A tryptophan on one helix, flanked by small alanines and lying near a second helix, is the most distinctive residue of this site on acylphosphatase from Mariprofundus. The binder is a nanobody, numbered sequentially along its chain rather than by an antibody scheme. All structures and changes in binding described here come from computation, not experiment.

Target: MSCLLLRIRGRVQGVGFRYYTQAQARMLGITGWVRNMPDGSVETCICGDAEQLASMQAWLAHGPATAHVDHVEVCPAPAQTPSPDFTIT

Starting nanobody: QVQLQESGGGLVQAGSSLRLACAATGSTSSIEAMGWYRQAPGKQRGMVAIISRGGLKIYADSVKGRFTISRDNAKNTVYLQMNSLKPEDTATYYCHAHARLPDSGLGLSLGYWGQGTQVTVSS

Co-folded model of the target and the binder:
């Protein structure tokens, strides 16, 4: 079990990105959160085992059909906070 | 539904290059992204590079400028060109594909792994 912090840039706000991210995370058993950032990017913390994280990272490289992902940055993982779910914040 | 076969690993000296290949078979039209992950002994498997169907490439910071991911759609094969190899690149390298689930209104998908290929870089 580990966590990754990702910053996702492109046409990713106002296109349902956070809601589709939550759906994908829940299907994969990923816990964490996703939020819009003031600069137009989306930030997400994803926590899971290696298989769950690999699948989620691959999905985040393209997002839903309504979005266009231009760049994904992997950031230092934050201190983990126990959570049984994946939330939009 | 998707099978992955890695090749191209080996033992090389620091500063050398290797090229990994990952051939996909089965339900390959459903693949939305492919990538390479690596795991050294005692460490968690971590992302090295991902390429999406749309051509977006993502690299780990530790390999940027040295590794290049590419895709040959006619062969359903993804390559990892590894230049300027360092001893810290020593790991088992795994191919990963994530594929769309049929009839998902949410665009949900699942991942598939290859068996891995060993890369060992001696100093």
């Amino acid at each position: 079990m580990s966590c990754l912090l990702l910053r996702i840039r492109g046409r990713v706000q106002g296109v349902g990105f956070r809601y589709y991210t939550q759906a994908q995370a829940r299907m994969l058993g990923i816990t964490g959160w996703v939020r819009n950032m003031p600069d137009g990017s989306v930030e997400t913390c994803i926590c899971g085992d290696a298989e769950q994280l690999a699948s989620m990272q691959a999905w985040l490289a393209h997002g839903p059909a309504t979005a266009h992902v231009d760049h994904v940055e992997v950031c230092p993982a934050p201190a983990q906070t126990p959570s049984p779910d994946f939330t939009i914040t | 539904q998707v099978q992955l076969q890695e090749s191209g690993g080996g033992l090389v000296q620091a500063g050398s290059s290797l090229r990994l290949a990952c051939a996909a078979t089965g339900s390959t039209s459903s693949i939305e992204a492919m990538g390479w992950y690596r795991q050294a002994p005692g460490k968690q498997r971590g992302m090295v590079a991902i390429i999406s169907r749309g051509g977006l490439k993502i690299y780990a910071d530790s390999v940027k400028g040295r590794f290049t991911i590419s895709r040959d759609n006619a062969k359903n094969t993804v390559y990892l060109q590894m230049n300027s190899l360092k001893p810290e690149d020593t790991a088992t390298y795994y191919c990963h594909a994530h594929a769309r689930l049929p009839d998902s209104g949410l665009g949900l998908s699942l991942g598939y792994w290859g068996q891995g290929t060993q890369v060992t870089v001696s100093s």

Each round is compared with the parent sequence, the best design up to that point.

## Round 1: E32I

The CDR1 glutamate lies against target H62. Replacing it with isoleucine is predicted to boost binding greatly, and the mutation enters the parent sequence. I32 touches both target H62 and the tryptophan, W59. A branched hydrocarbon probably suits these rings better than a carboxylate, which is costly to remove from water.

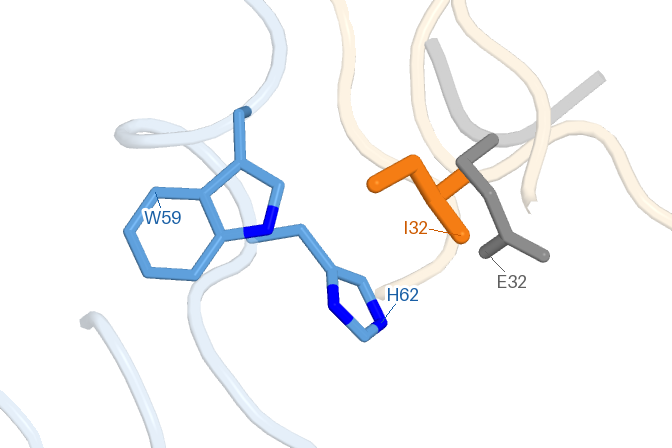
E32I beside target W59 and H62, with the old side chain gray, the new one orange and target residues blue. Each close-up shows one of several predicted models, with close polar atoms joined by dashes; the discussion ignores those that don't recur across predictions.

## Round 2: A33V and I50Q

A33 in CDR1 rests on target A58, and I50 in CDR2 on target Q57. Together the mutations are predicted to be strongly deleterious, so the parent sequence stands. No reliable bound arrangement emerges. Crowding at 33 or lost hydrophobic contact at 50 could be responsible.

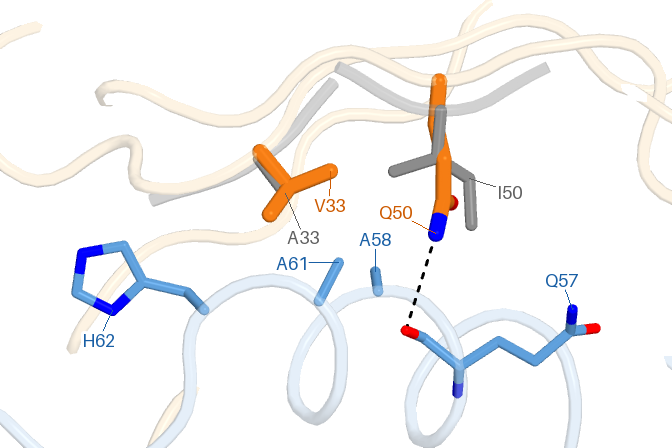
A33V and I50Q with target Q57, A58, A61 and H62.

## Round 3: S52F

This CDR2 serine touches target A61. Phenylalanine is predicted to diminish binding sharply and is not kept. The model cannot place the variant with confidence, perhaps because the ring is too large to fit against the helix.

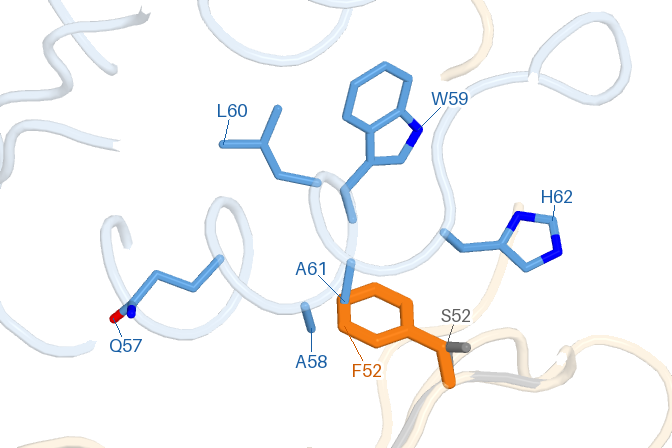
S52F laid onto the earlier design's pose, near target Q57, A58, A61 and H62.

## Round 4: L108F

L108 in CDR3 contacts target A23 and M27. The prediction for phenylalanine is strongly deleterious, and leucine stays. The ring meets the same residues, so the contacts alone do not explain the loss.

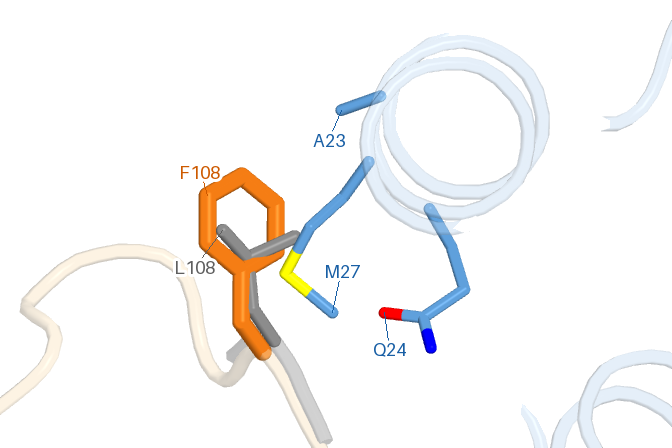
L108F beside target A23, Q24 and M27.

## Round 5: S109N

S109 in CDR3 hydrogen-bonds to target Q24 through both backbone and side chain. Asparagine is predicted to diminish binding greatly and is discarded. Its side chain still bonds to Q24, but the backbone bond disappears, and binder L108 leaves target A23 and M27. The larger residue may push the loop off the helix.

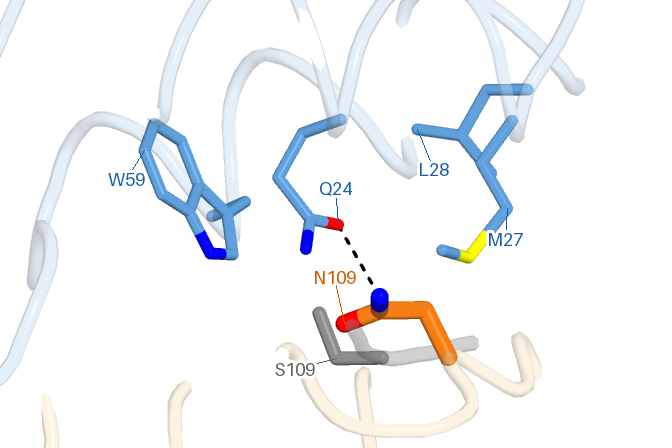
S109N with target Q24, M27, L28 and W59.

## Round 6: G105P and S109G

In CDR3, G105 has no lasting target contact, while S109 holds target Q24. The pair is predicted to be beneficial, and both join the parent sequence. P105 makes no steady contact either, G109 keeps the backbone bond to Q24, and binder H96 gains a hydrogen bond to target S55. Proline may stiffen the loop, or glycine may let it settle closer; their contributions cannot be separated.

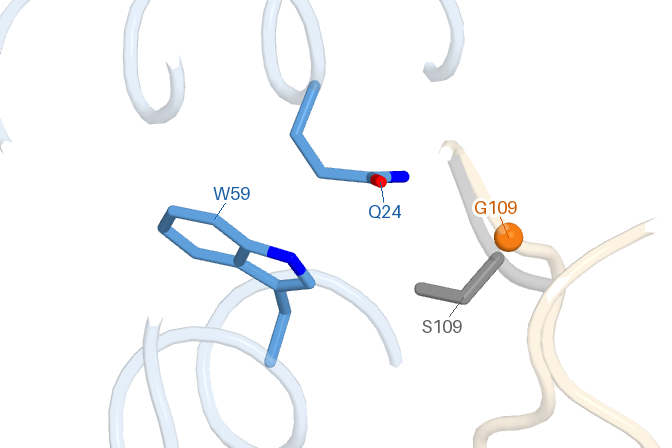
S109G near target Q24 and W59.

## Round 7: L106Y

This CDR3 leucine sits against target Y19 and Y20. Tyrosine is predicted to diminish binding, leaving the parent sequence unchanged. It retains those partners, reaches target A23 and hydrogen-bonds to Y19. The added contacts do not account for the result, though sheltering a hydroxyl from water may cost more than the bond returns.

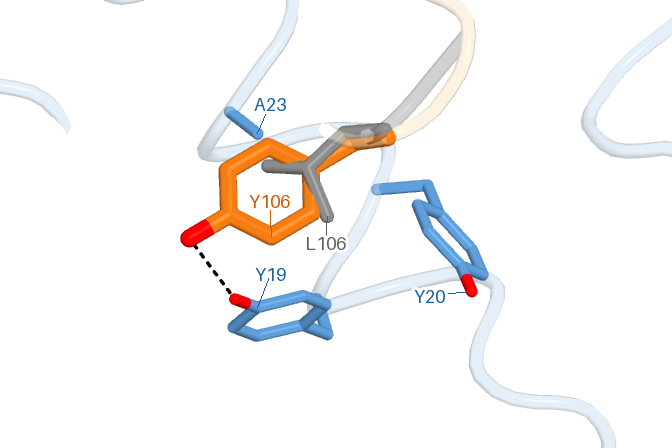
L106Y against target Y19, Y20 and A23.

## Round 8: I32E

I32 touches target W59 and H62. Restoring glutamate is predicted to be highly deleterious, so isoleucine remains. E32 reaches only H62, and binder H98 loses its hold on target S55. This mirrors round 1 and again suggests a preference for a nonpolar side chain here.

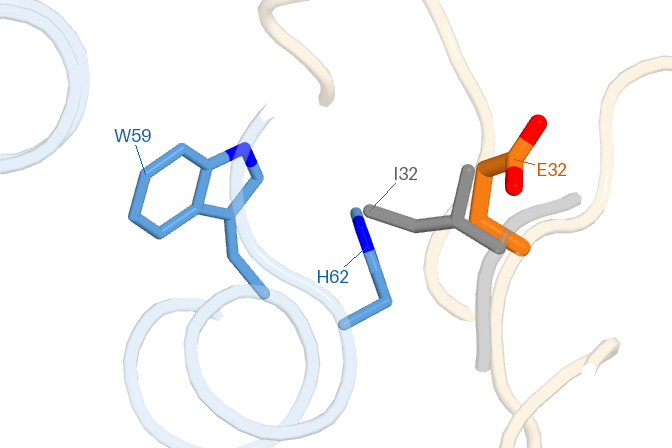
I32E beside target W59 and H62.

## Round 9: I32F and L108P

I32 lies on target W59 and H62, and L108 on target A23, Q24 and M27. A large drop in binding is predicted, and neither mutation is retained. F32 keeps only W59, while P108 shifts to target M27 and L28. Either the ring's shape or proline's backbone constraint could disturb the fit.

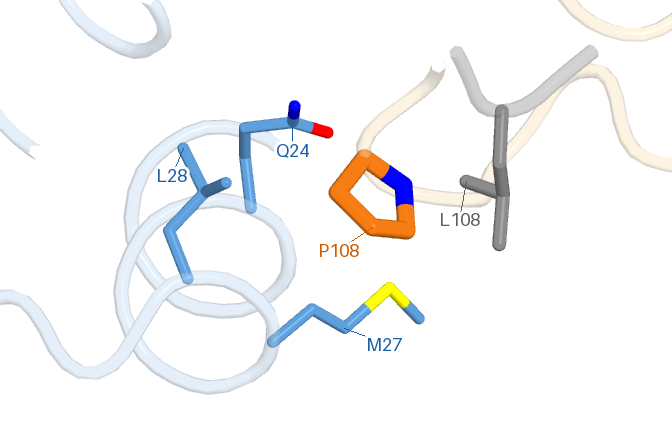
L108P with target Q24, M27 and L28, the old binder laid onto the new pose.

## Round 10: S52V and H96I

S52 contacts target A61 and H62; H96 in CDR3 touches target A54 and hydrogen-bonds to S55. The combination is predicted to diminish binding substantially and is dropped. V52 keeps the serine's partners, but I96 retains only A54, and binder I32 loses target W59. The missing S55 bond is a plausible cause, although valine may contribute.

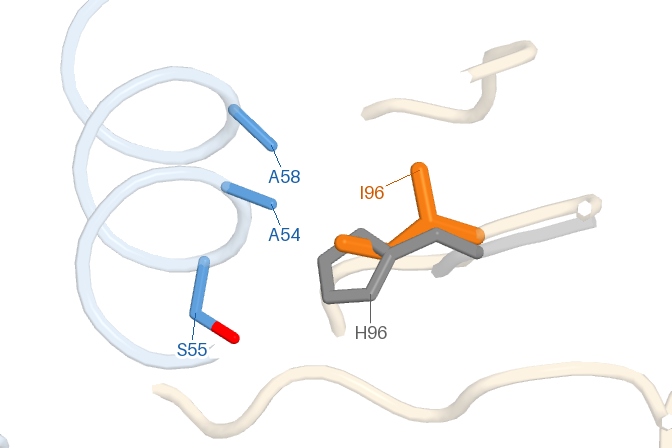
H96I near target A54, S55 and A58.

## Round 11: I58F and L110V

Binder I58 in CDR2 sits on target A61 and V72, and L110 in CDR3 on target M27. These mutations are predicted to be strongly deleterious and go no further. F58 has the same partners, whereas V110 only grazes target M27 and S55. Valine may be too short, or the ring too bulky.

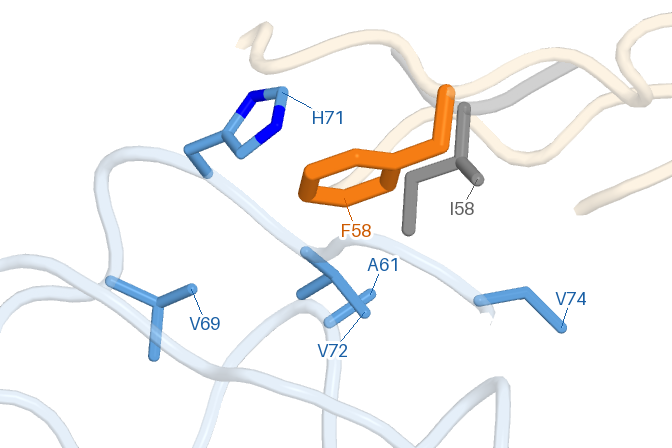
I58F with target A61, V69, H71, V72 and V74.

## Round 12: L108F

With P105 and G109 now present, L108 contacts target A23, Q24 and M27. Phenylalanine is predicted to diminish binding, less severely than in round 4, and leucine stays. The ring keeps these contacts, but binder H96 loses target S55 and binder S52 loses target H62. Extra bulk may shift the nanobody's seating.

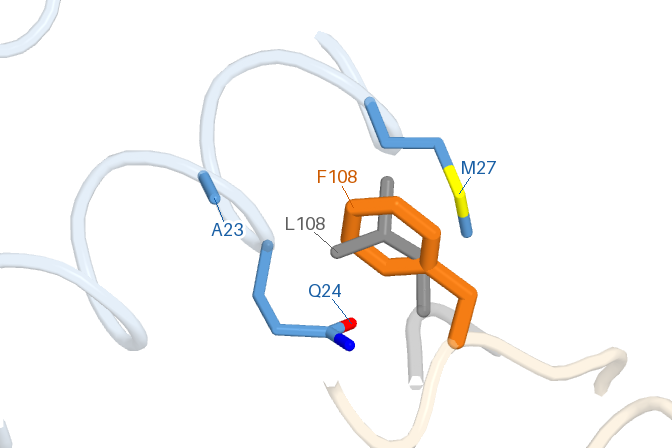
L108F against target A23, Q24 and M27.

## Round 13: L56H

L56 in CDR2 spans target A61 and the strand residues V69, D70 and H71. For histidine, the predicted effect is highly deleterious, and the parent sequence holds. H56 touches only D70, hydrogen-bonding to its backbone. That bond apparently cannot replace leucine's broad nonpolar coverage.

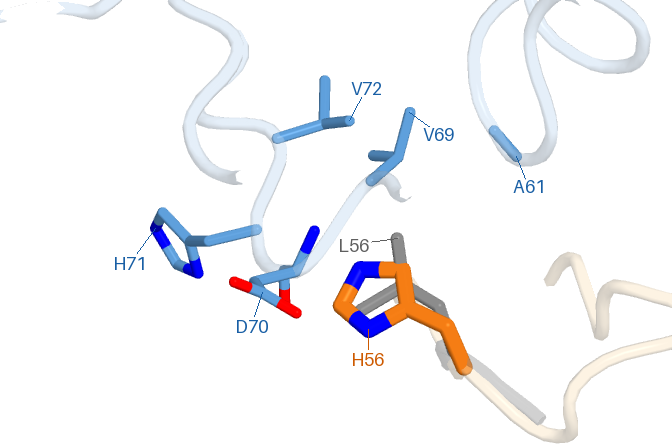
L56H near target A61, V69, D70, H71 and V72.

## Round 14: H98L

H98 in CDR3 lies against target S55, A58 and W59 and hydrogen-bonds to the S55 backbone. Leucine is predicted to boost binding and enters the parent sequence. It keeps those neighbors without the bond. The backbone of binder G107 now bonds to target W59, although binder I32 loses its contact with that residue. This largely nonpolar spot probably favors a hydrocarbon over a polar ring.

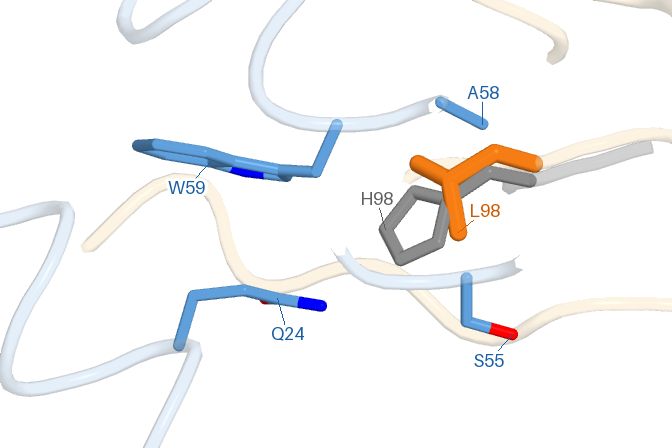
H98L with target Q24, S55, A58 and W59.

## Round 15: P105I and L108D

P105 only brushes target Y20, while L108 rests on target A23 and M27. The pair is predicted to be deleterious and is set aside. I105 remains marginal, D108 loses A23, and the bonds from binder H96 to target S55 and binder G109 to target Q24 disappear. A charge on this nonpolar patch is a likely cause, though removing proline may also matter.

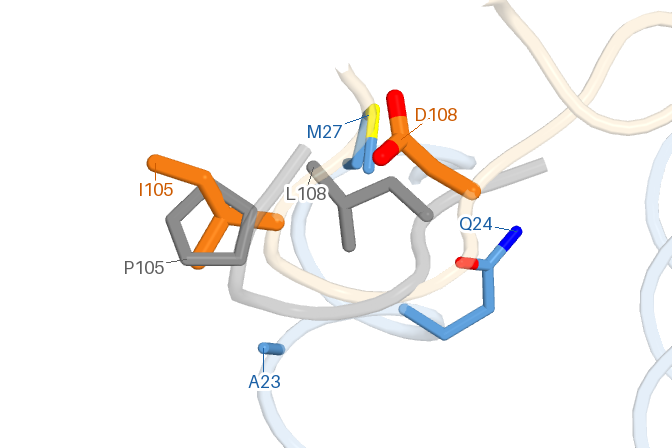
L108D and P105I with target A23, Q24 and M27.

## Round 16: L98R

L98 covers target S55, A58 and W59. Arginine is predicted to diminish binding greatly, so leucine is retained. R98 hydrogen-bonds to target Q24 and the S55 backbone, but binder G109 loses Q24, L106 loses target Y19, and L110 loses target M27. The long, charged side chain seems to displace the rest of CDR3.

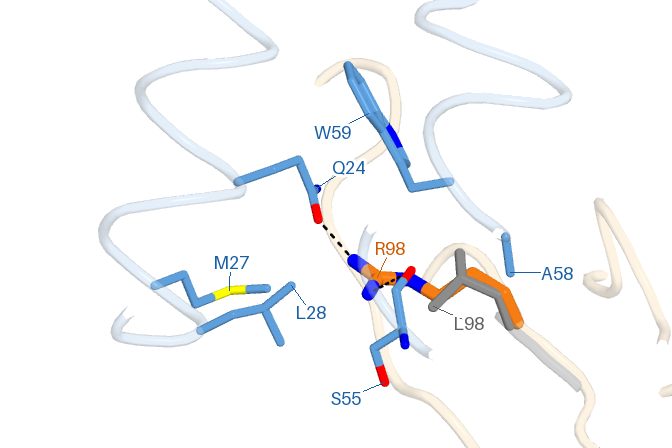
L98R among target Q24, M27, L28, S55, A58 and W59.

## The resulting design

The best design comes from round 14 and carries E32I, H98L, G105P and S109G. It is predicted to bind far better than the start, with a confidently modelled interface.

Final nanobody: QVQLQESGGGLVQAGSSLRLACAATGSTSSIIAMGWYRQAPGKQRGMVAIISRGGLKIYADSVKGRFTISRDNAKNTVYLQMNSLKPEDTATYYCHALARLPDSPLGLGLGYWGQGTQVTVSS

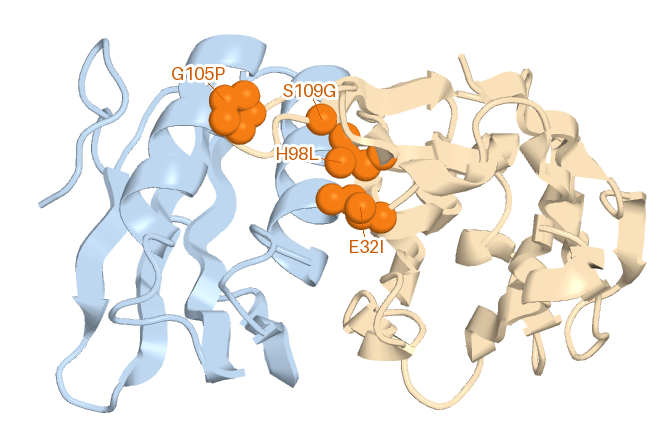
The final complex, with the target pale blue, the binder pale orange and side chains that differ from the start as orange spheres.

## What the target wants

The predictions favor medium-sized aliphatic side chains across this site. On the binder, that means isoleucine at 32 beside target H62, leucine at 98 against target A58 and W59, leucine at 56 on the target's V69 to H71 strand, and leucines at 106 and 108 along the helix running through target Y19 and M27. Binder A33, I50, I58 and L110 add further packing, though they are changed only in pairs.

The favored designs also keep binder 52 and 109 small. The final model has hydrogen bonds from the binder's G109 backbone to target Q24, its G107 backbone to target W59, H96 to target S55, and framework Y37 to the target A54 backbone.

The predictions argue against charge at binder 32 and 98, and possibly 108, and against aromatic rings at 52, 56, 106 and 108. A new side-chain hydrogen bond is not enough to justify a mutation: at 56, 98 and 106, leucine is predicted to outperform residues that make one.